Scientist: The target is demethyldecarbamoylnovobiocin O-methyltransferase from Actinomycetes: MHHRPTTALNLTELADWLLEHHGDTVDADRLPAIRSELEQLGARKSPGAVVELGCYQGAMALWMRAVLDATGQRDRHVHVYDSFQGLPERGSRDPELFAAGYLRAEPEQVLDLHARWGRTPPTIHPGWFTDTLPAQLPEKIAFAYLDGDYYDSIHTCLSVCVPRMTPGGTLIVDDYADLEANPQAWNGLPGVKAACEDYFDAPSPLEVISGAGDLAFGRYTAPVAGGGQ

The starting nanobody, numbered sequentially along its chain, is: QVQLVESGGGMVQPGGSLRLSCAASGFPFSSFTMSWVRRAPGKGPEWVSSINSDGRDTLYADSVKGRFTISRDNAKNTLYLQMNSLKPEDTALYYCAKTPAKHPERVLDWGQGTQVTVSS

Predicted complex (target, then binder):
Amino acid sequence: MHHRPTTALNLTELADWLLEHHGDTVDADRLPAIRSELEQLGARKSPGAVVELGCYQGAMALWMRAVLDATGQRDRHVHVYDSFQGLPERGSRDPELFAAGYLRAEPEQVLDLHARWGRTPPTIHPGWFTDTLPAQLPEKIAFAYLDGDYYDSIHTCLSVCVPRMTPGGTLIVDDYADLEANPQAWNGLPGVKAACEDYFDAPSPLEVISGAGDLAFGRYTAPVAGGGQ
Amino acid sequence: QVQLVESGGGMVQPGGSLRLSCAASGFPFSSFTMSWVRRAPGKGPEWVSSINSDGRDTLYADSVKGRFTISRDNAKNTLYLQMNSLKPEDTALYYCAKTPAKHPERVLDWGQGTQVTVSS
């Protein structure tokens, strides 16, 4: 089945608008980094969904939808997961600054943002990760963006997402601050790296991704099937 | 162009109160986390308080909790800081700042500041 696009989206225009209106949650490092991941995904044509774990008001979800549409991936499904109640209770590995309930958003904000730009909204899964991910996370994931902030959230996300990654699929952990490899990284959410260290065996499989500023990304690439074949 | 203009500073005795204001223009104020940052004499910038875009979430440095209250009026594009029970160590130049939601000490844009001096 062939589907002609009805309107071309100018990614430069959307990026400028997102930086102007959602610049406290997306930025000039994050948008191109996530775009690059989705462009590579399109080139590989791997099966699987795109998921965002911790979507807040939906700025990155809209960016991902727009990039998928612009790269021949209109049929690829996007799923977003958020409590829509803000952050959970912090654990011992998490900072004291951000209390439970911080970063509260509404599902309607995600819907309204996509409608404003004429884009198909993602499937929205309200609720805590422990309640939603086991049953509602797709069986095959081509790309995952983990923005859950706290230790328990990230560890839960990894535990459910990593086994479902398609071969060669990628997963980005936001706020992964490896200061040895990336001295400029923002390090205000130390539970994130701690969760990754507890989930993965040493040596860490995460590739450190830096930006012009304080970007703190860790990238996991799911193993491909045997290389001799 | 982003513009942030602070006012309301002055001299007060210890235990006194002041209310700072910040008039914002040149960006969609209601879409951003806003912060107060201060610079005491001879010191680097110190984050004081932040408030999210719709005003529901507030954060405070330990040194000011219970004494300072951040608020905003999105209809007037104005940020406020009510400062009560002022101490000499609160003496500083106070800046209105546009900051990332999760990184309150990272300033995207600054004002010129308003001076607060607490002395007997």
């Amino acid at each position: 089945m062939h589907h002609r696009p009805t309107t071309a989206l100018n990614l430069t225009e959307l990026a400028d608008w997102l930086l102007e209106h959602h610049g406290d949650t997306v930025d000039a490092d994050r948008l191109p980094a996530i775009r690059s991941e989705l462009e590579q995904l399109g080139a590989r044509k791997s099966p699987g969904a795109v998921v965002e774990l911790g979507c807040y008001q939906g700025a990155m979800a809209l960016w991902m939808r727009a990039v998928l549409d612009a790269t021949g991936q209109r049929d690829r499904h996007v799923h977003v997961y958020d409590s829509f109640q803000g952050l959970p209770e912090r654990g011992s590995r998490d900072p004291e600054l951000f209390a439970a309930g911080y970063l509260r958003a509404e599902p309607e904000q995600v819907l309204d943002l996509h409608a404003r730009w004429g884009r198909t909204p993602p499937t929205i899964h309200p609720g805590w990760f422990t309640d939603t991910l086991p049953a509602q996370l797709p069986e095959k994931i081509a790309f995952a963006y983990l923005d859950g902030d706290y230790y328990d959230s990230i560890h839960t996300c990894l535990s459910v997402c990593v086994p479902r990654m398609t071969p060669g699929g990628t997963l980005i952990v936001d706020d992964y601050a490896d200061l040895e490899a990336n001295p400029q990284a923002w390090n205000g959410l130390p539970g994130v790296k701690a969760a990754c260290e507890d989930y993965f065996d040493a040596p860490s499989p995460l590739e450190v991704i830096s930006g012009a500023g304080d970007l703190a990304f860790g990238r996991y690439t799911a193993p491909v099937a045997g290389g001799g074949q | 162009q982003v513009q942030l203009v602070e006012s309301g500073g002055g001299m007060v005795q210890p235990g006194g109160s002041l209310r700072l204001s910040c008039a914002a223009s040149g960006f969609p104020f209601s879409s951003f986390t806003m912060s107060w940052v201060r610079r005491a004499p001879g010191k680097g910038p110190e984050w004081v308080s932040s408030i999210n875009s719709d005003g529901r979430d507030t954060l405070y440095a330990d040194s000011v909790k219970g004494r300072f209250t951040i608020s905003r009026d999105n209809a007037k594009n104005t940020l406020y800081l009510q400062m009560n029970s002022l101490k000499p160590e609160d003496t500083a130049l106070y800046y209105c700042a546009k900051t990332p939601a999760k990184h309150p000490e990272r300033v995207l844009d600054w004002g010129q500041g308003t001076q607060v001096t607490v002395s007997s």

Colleague: Every structure and binding effect discussed here is computed rather than measured.

Scientist: What does Lys102Arg do in the binder's CDR3?

Colleague: The lysine forms salt bridges with target Asp147, Asp149 and Asp175 and rests against Leu103 and Trp186. The variant is predicted to bind worse, so the starting design remains our reference. Arginine keeps those bridges and adds target Asp174, but approaches the positive Arg30, while binder Arg106 loses its bridge to target Asp27. Those costs may outweigh the gain.

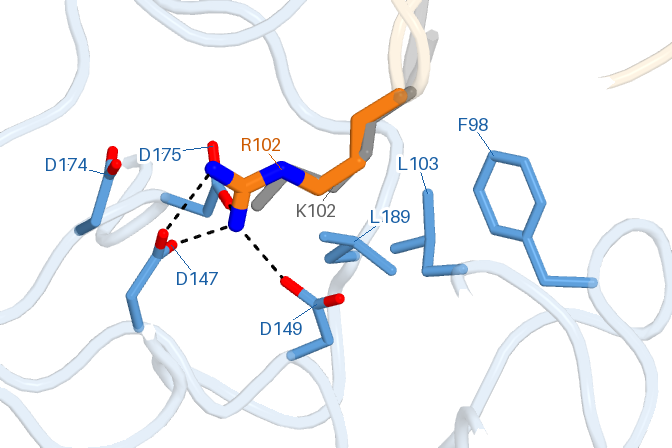
Lys102Arg, with the old side chain gray, the new one orange and target residues blue, including Asp147, Asp149, Asp174 and Asp175. Dashes in these pictures mark polar contacts in a single prediction; only those that persist from model to model count as bonds in the text.

Scientist: What about Thr33Asn in CDR1 with Ala101Arg in CDR3?

Colleague: Both original residues hydrogen-bond to target Asp24, and the alanine's backbone also bonds to Tyr102. The modelled interface deteriorates sharply. No reliable binding arrangement emerges, so contacts cannot explain why.

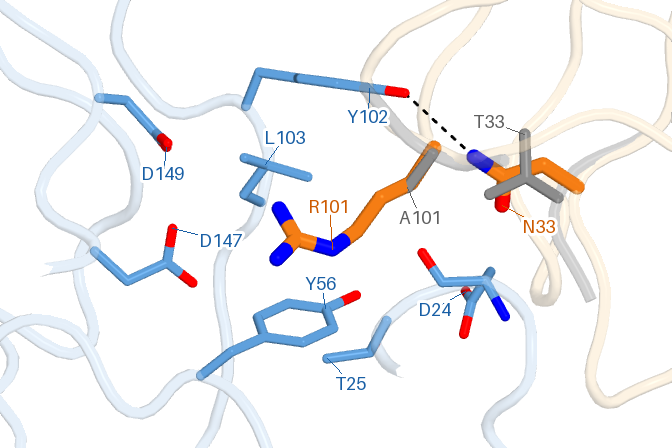
Ala101Arg and Thr33Asn near target Asp24, Tyr56 and Tyr102.

Scientist: And Asp57Leu in CDR2 with Arg106His in CDR3?

Colleague: The aspartate touches target Tyr102 and hydrogen-bonds to the Leu103 backbone, while the arginine pairs with target Asp27 and Asp214. This combination is expected to hurt greatly. The binder's placement is again uncertain, so losing those polar interactions is only a possible cause.

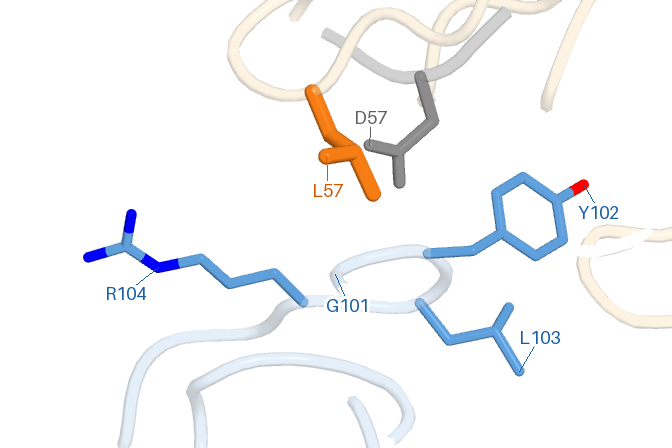
Asp57Leu near target Tyr102, Leu103 and Arg104.

Scientist: Suppose Asp57Phe comes with Pro28Lys in CDR1?

Colleague: The proline lies against Glu20 and His21 in a target helix, and the aspartate meets target Tyr102 and Leu103. The variant is predicted to bind far worse. Lysine retains only His21, and phenylalanine meets target Arg104 instead. CDR3 also loses contacts with target Trp186, suggesting that the disturbance spreads.

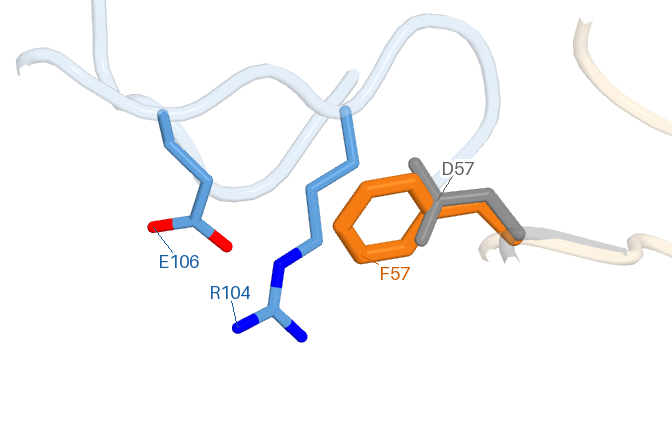
Asp57Phe near target Arg104 and Glu106, with the old binder laid onto the new pose.

Scientist: How does Pro100Gly in CDR3 fare alone?

Colleague: The proline only grazes target Asp24. Replacing it is expected to hurt badly. Glycine makes similarly little contact, but binder Lys102 and His103 lose interactions with target Trp186, despite gains elsewhere. Proline's rigid ring probably holds the loop in shape.

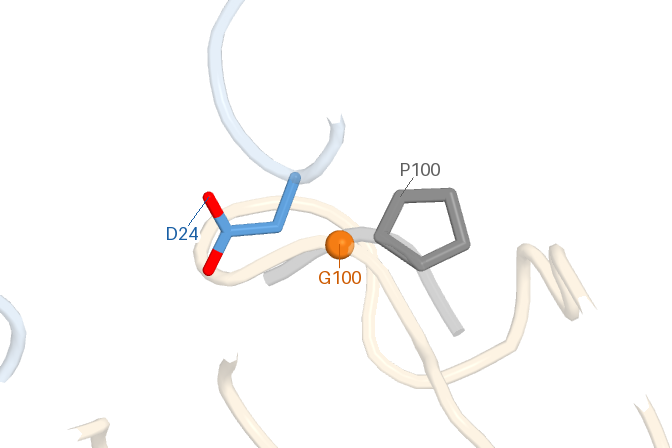
Pro100Gly beside target Asp24.

Scientist: What happens with Phe32Trp in CDR1?

Colleague: The phenylalanine sits against target Glu20 and Gly23. The modelled interface improves, and this variant becomes the reference. Tryptophan keeps those contacts, reaches Asp24 and hydrogen-bonds to the Glu20 backbone. Its larger ring system carries an NH donor, which likely suits this junction of helix and loop.

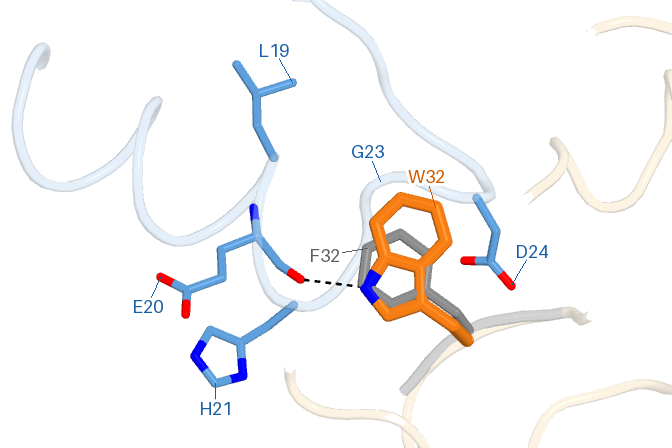
Phe32Trp near target Glu20, Gly23 and Asp24.

Scientist: What about Thr33Leu with Asp57Ile?

Colleague: In this reference, the threonine hydrogen-bonds to target Asp24 through both side chain and backbone, and the aspartate touches target Tyr102. The variant is predicted to bind much worse. Both new side chains contact Tyr102, and isoleucine adds target Gly101, but the threonine's bonds vanish. Nonpolar contact may be poor compensation, though neither replacement is tested alone.

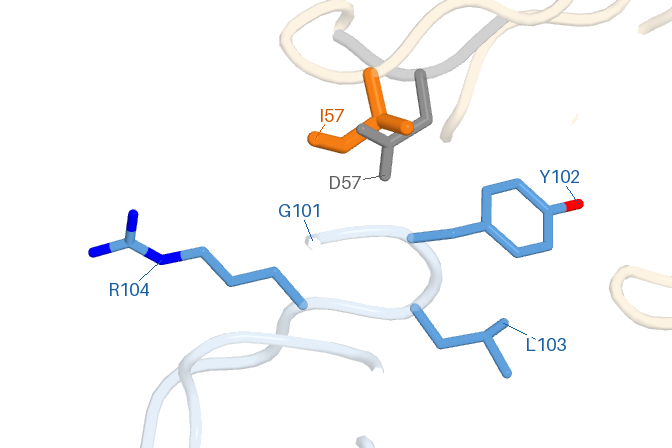
Asp57Ile beside target Gly101 and Tyr102.

Scientist: And Trp32Asn with Arg56Gly in CDR2?

Colleague: The tryptophan covers target Glu20, Gly23 and Asp24, while the arginine touches the similarly charged target Arg104. The modelled interface deteriorates. Asparagine preserves the bond to the Glu20 backbone without the ring's packing, and glycine makes no lasting contact. The hydrogen bond alone seems insufficient to offset these losses.

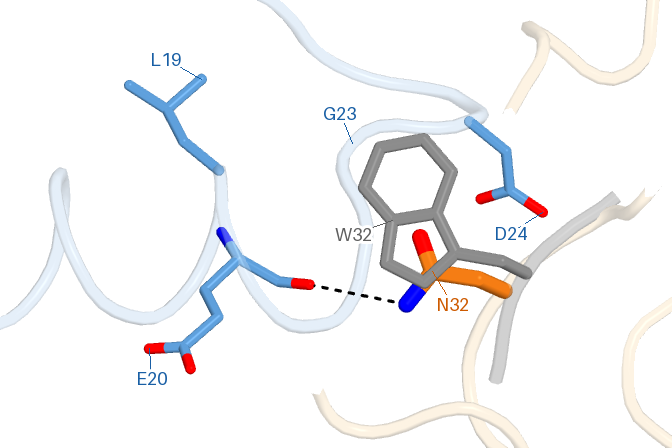
Trp32Asn near target Glu20, Gly23 and Asp24.

Scientist: What does Thr33Pro do by itself?

Colleague: It replaces the threonine bonded to target Asp24, and is expected to hurt severely. Proline still touches Asp24 but has neither a hydroxyl nor a backbone NH to donate. Losing those bonds is the likely cause, consistent with the other variants at this position.

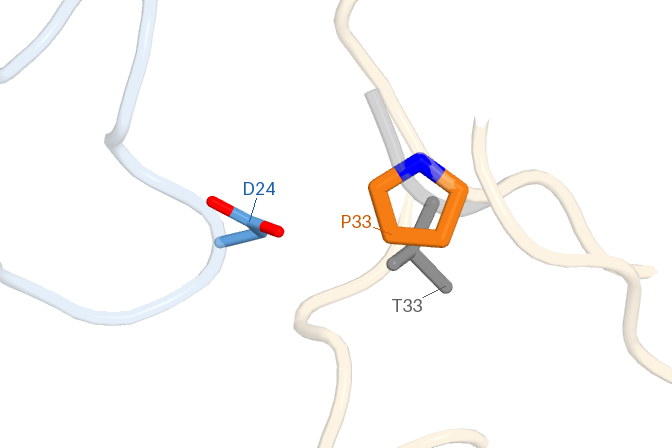
Thr33Pro beside target Asp24.

Scientist: How about His103Arg and Leu108Tyr, both in CDR3?

Colleague: The histidine hydrogen-bonds to target Trp186 and Asp214, and the leucine just brushes target Gly23. This variant is predicted to bind better and becomes the reference. Arginine lies against Trp186 and forms salt bridges with target Asp27 and Asp214, although target Arg30 is close and binder Arg106 loses its Asp214 bridge. Tyrosine makes only glancing contact. The new charge pairing plausibly explains the gain, but the replacements are not separated.

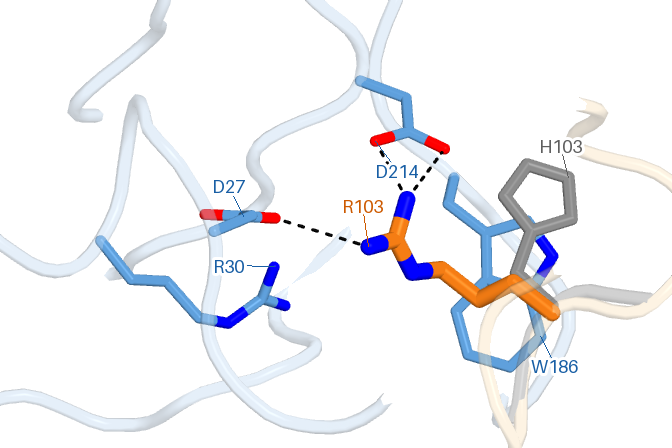
His103Arg among target Asp27, Arg30, Trp186 and Asp214.

Scientist: What follows from Trp32Phe with Arg56Ser?

Colleague: Here the tryptophan and arginine hydrogen-bond to the target backbone at Glu20 and Arg104, respectively. The modelled interface deteriorates greatly. Phenylalanine touches target Glu20 and Gly23 without that bond, and serine finds no stable partner. Either loss could contribute.

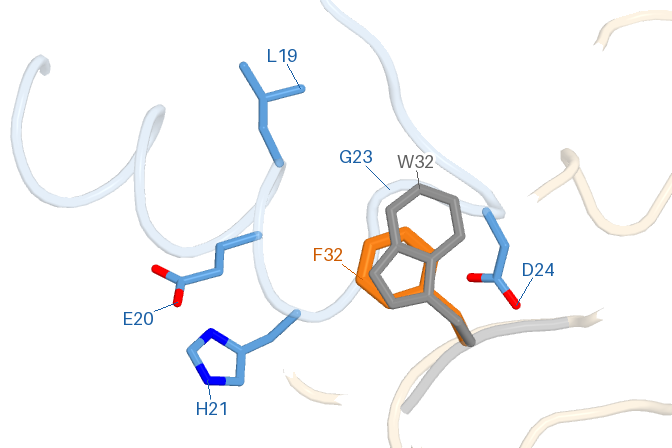
Trp32Phe near target Glu20, Gly23 and Asp24.

Scientist: And Asn52Leu with Ser53Gly in CDR2?

Colleague: Neither original residue touches the target consistently. The pair is expected to help, and this variant becomes the reference. Leucine settles against target Tyr102 and Leu103, glycine has no regular partner, and binder Lys102 gains contact with target Phe98. Covering more hydrophobic surface probably matters, though glycine might also let the loop adjust.

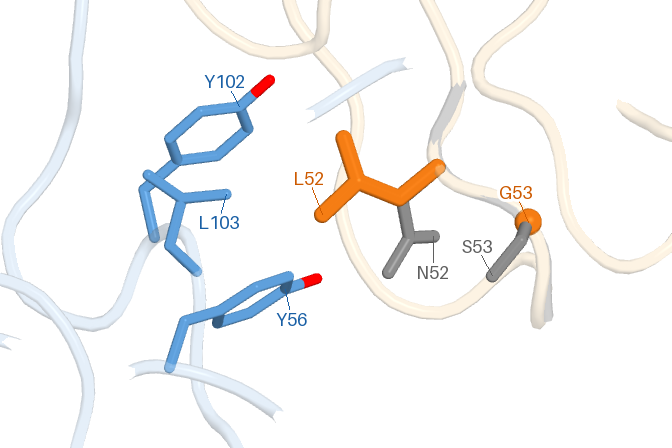
Asn52Leu and Ser53Gly near target Tyr56, Tyr102 and Leu103.

Scientist: What about Ala101Lys with Tyr108Asn?

Colleague: The alanine's backbone bonds to target Asp24 and Tyr102, while the binder's tyrosine skims target Gly23 and Asp27. The variant is predicted to bind worse. Lysine keeps the backbone bonds and adds target Thr25, Tyr56 and Leu103, asparagine has no lasting contact, and binder Lys102 loses target Phe98. Burying a charge without a salt bridge may cost more than the added packing returns.

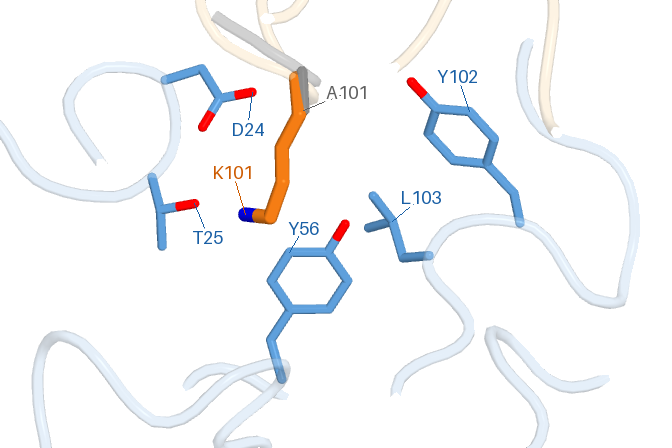
Ala101Lys among target Thr25, Tyr56 and Leu103.

Scientist: Suppose Ala101Gly comes with Glu105Val in CDR3?

Colleague: The alanine has those same backbone bonds, and the glutamate hydrogen-bonds to target Trp186. Together the replacements are expected to hurt. Glycine still bonds to target Asp24 and Tyr102, but valine hardly reaches Trp186, and binder Thr33 loses part of its hold on Asp24. A looser loop or the missing glutamate bond could be responsible.

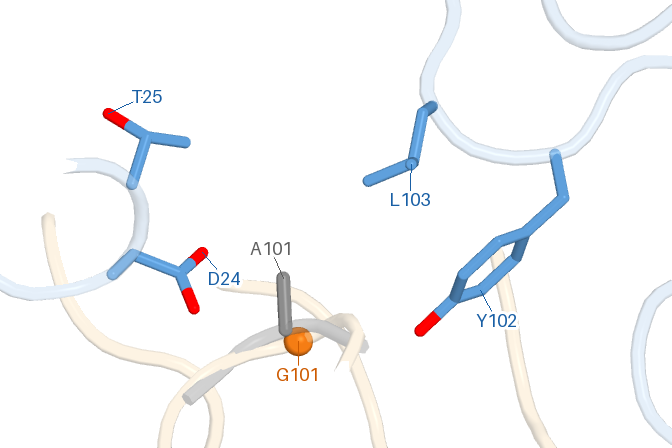
Ala101Gly near target Asp24 and Tyr102.

Scientist: How does Lys102Trp with Tyr108Thr fare?

Colleague: The lysine pairs with target Asp147, Asp149 and Asp175, while the tyrosine lightly touches target Gly23 and Asp27. The variant is predicted to bind far worse. Tryptophan meets target Leu87, Phe98, Leu103, Trp186 and Leu189 but forms no salt bridges, and threonine makes no persistent contact. Hydrophobic packing apparently cannot replace a positive charge in this acidic pocket.

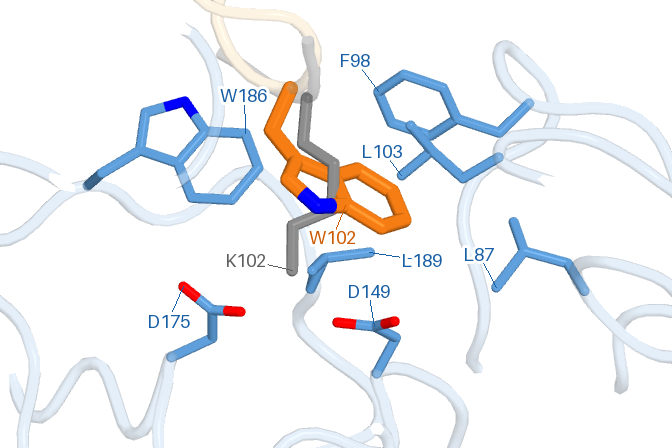
Lys102Trp among target Phe98, Asp149, Asp175 and Trp186.

Scientist: Which design comes out best overall?

Colleague: The one carrying Phe32Trp, Asn52Leu, Ser53Gly, His103Arg and Leu108Tyr. It has a confidently modelled interface and is predicted to bind far better than the start: QVQLVESGGGMVQPGGSLRLSCAASGFPFSSWTMSWVRRAPGKGPEWVSSILGDGRDTLYADSVKGRFTISRDNAKNTLYLQMNSLKPEDTALYYCAKTPAKRPERVYDWGQGTQVTVSS

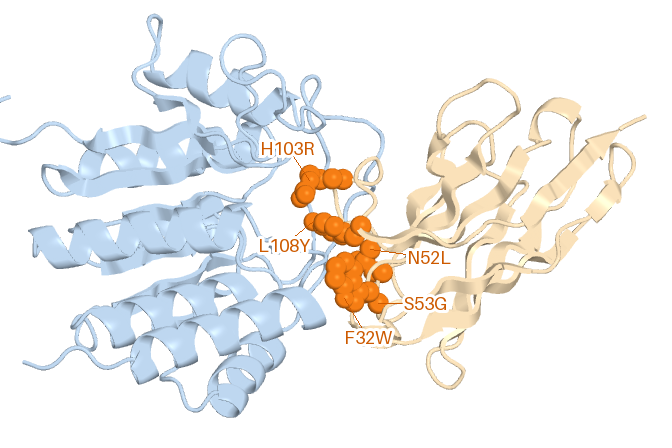
The whole final complex, with the target pale blue, the binder pale orange and side chains that differ from the start as orange spheres.

Scientist: So what does this target want from a binder?

Colleague: The predictions favor positive CDR3 side chains at its acidic sites: Lys102 for target Asp147, Asp149 and Asp175, and probably Arg103 for target Asp27 and Asp214. In CDR1, they favor Trp32, which combines packing with a bond to the target's Glu20 backbone, and Thr33 as a small hydrogen-bond donor to target Asp24. Hydrophobic binder residues Trp47, Leu52 and Leu59 cover the target loop containing Leu97, Phe98, Tyr102 and Leu103, though Trp47 and Leu59 are never varied.

They also favor keeping the binder's rigid Pro100 and, on the weaker evidence of paired replacements, its small Ala101 and polar Arg56, Asp57 and Glu105. They disfavor arginine or tryptophan at binder position 102, glycine at 100 or 101, and trading hydrogen bonds or salt bridges for hydrophobic bulk.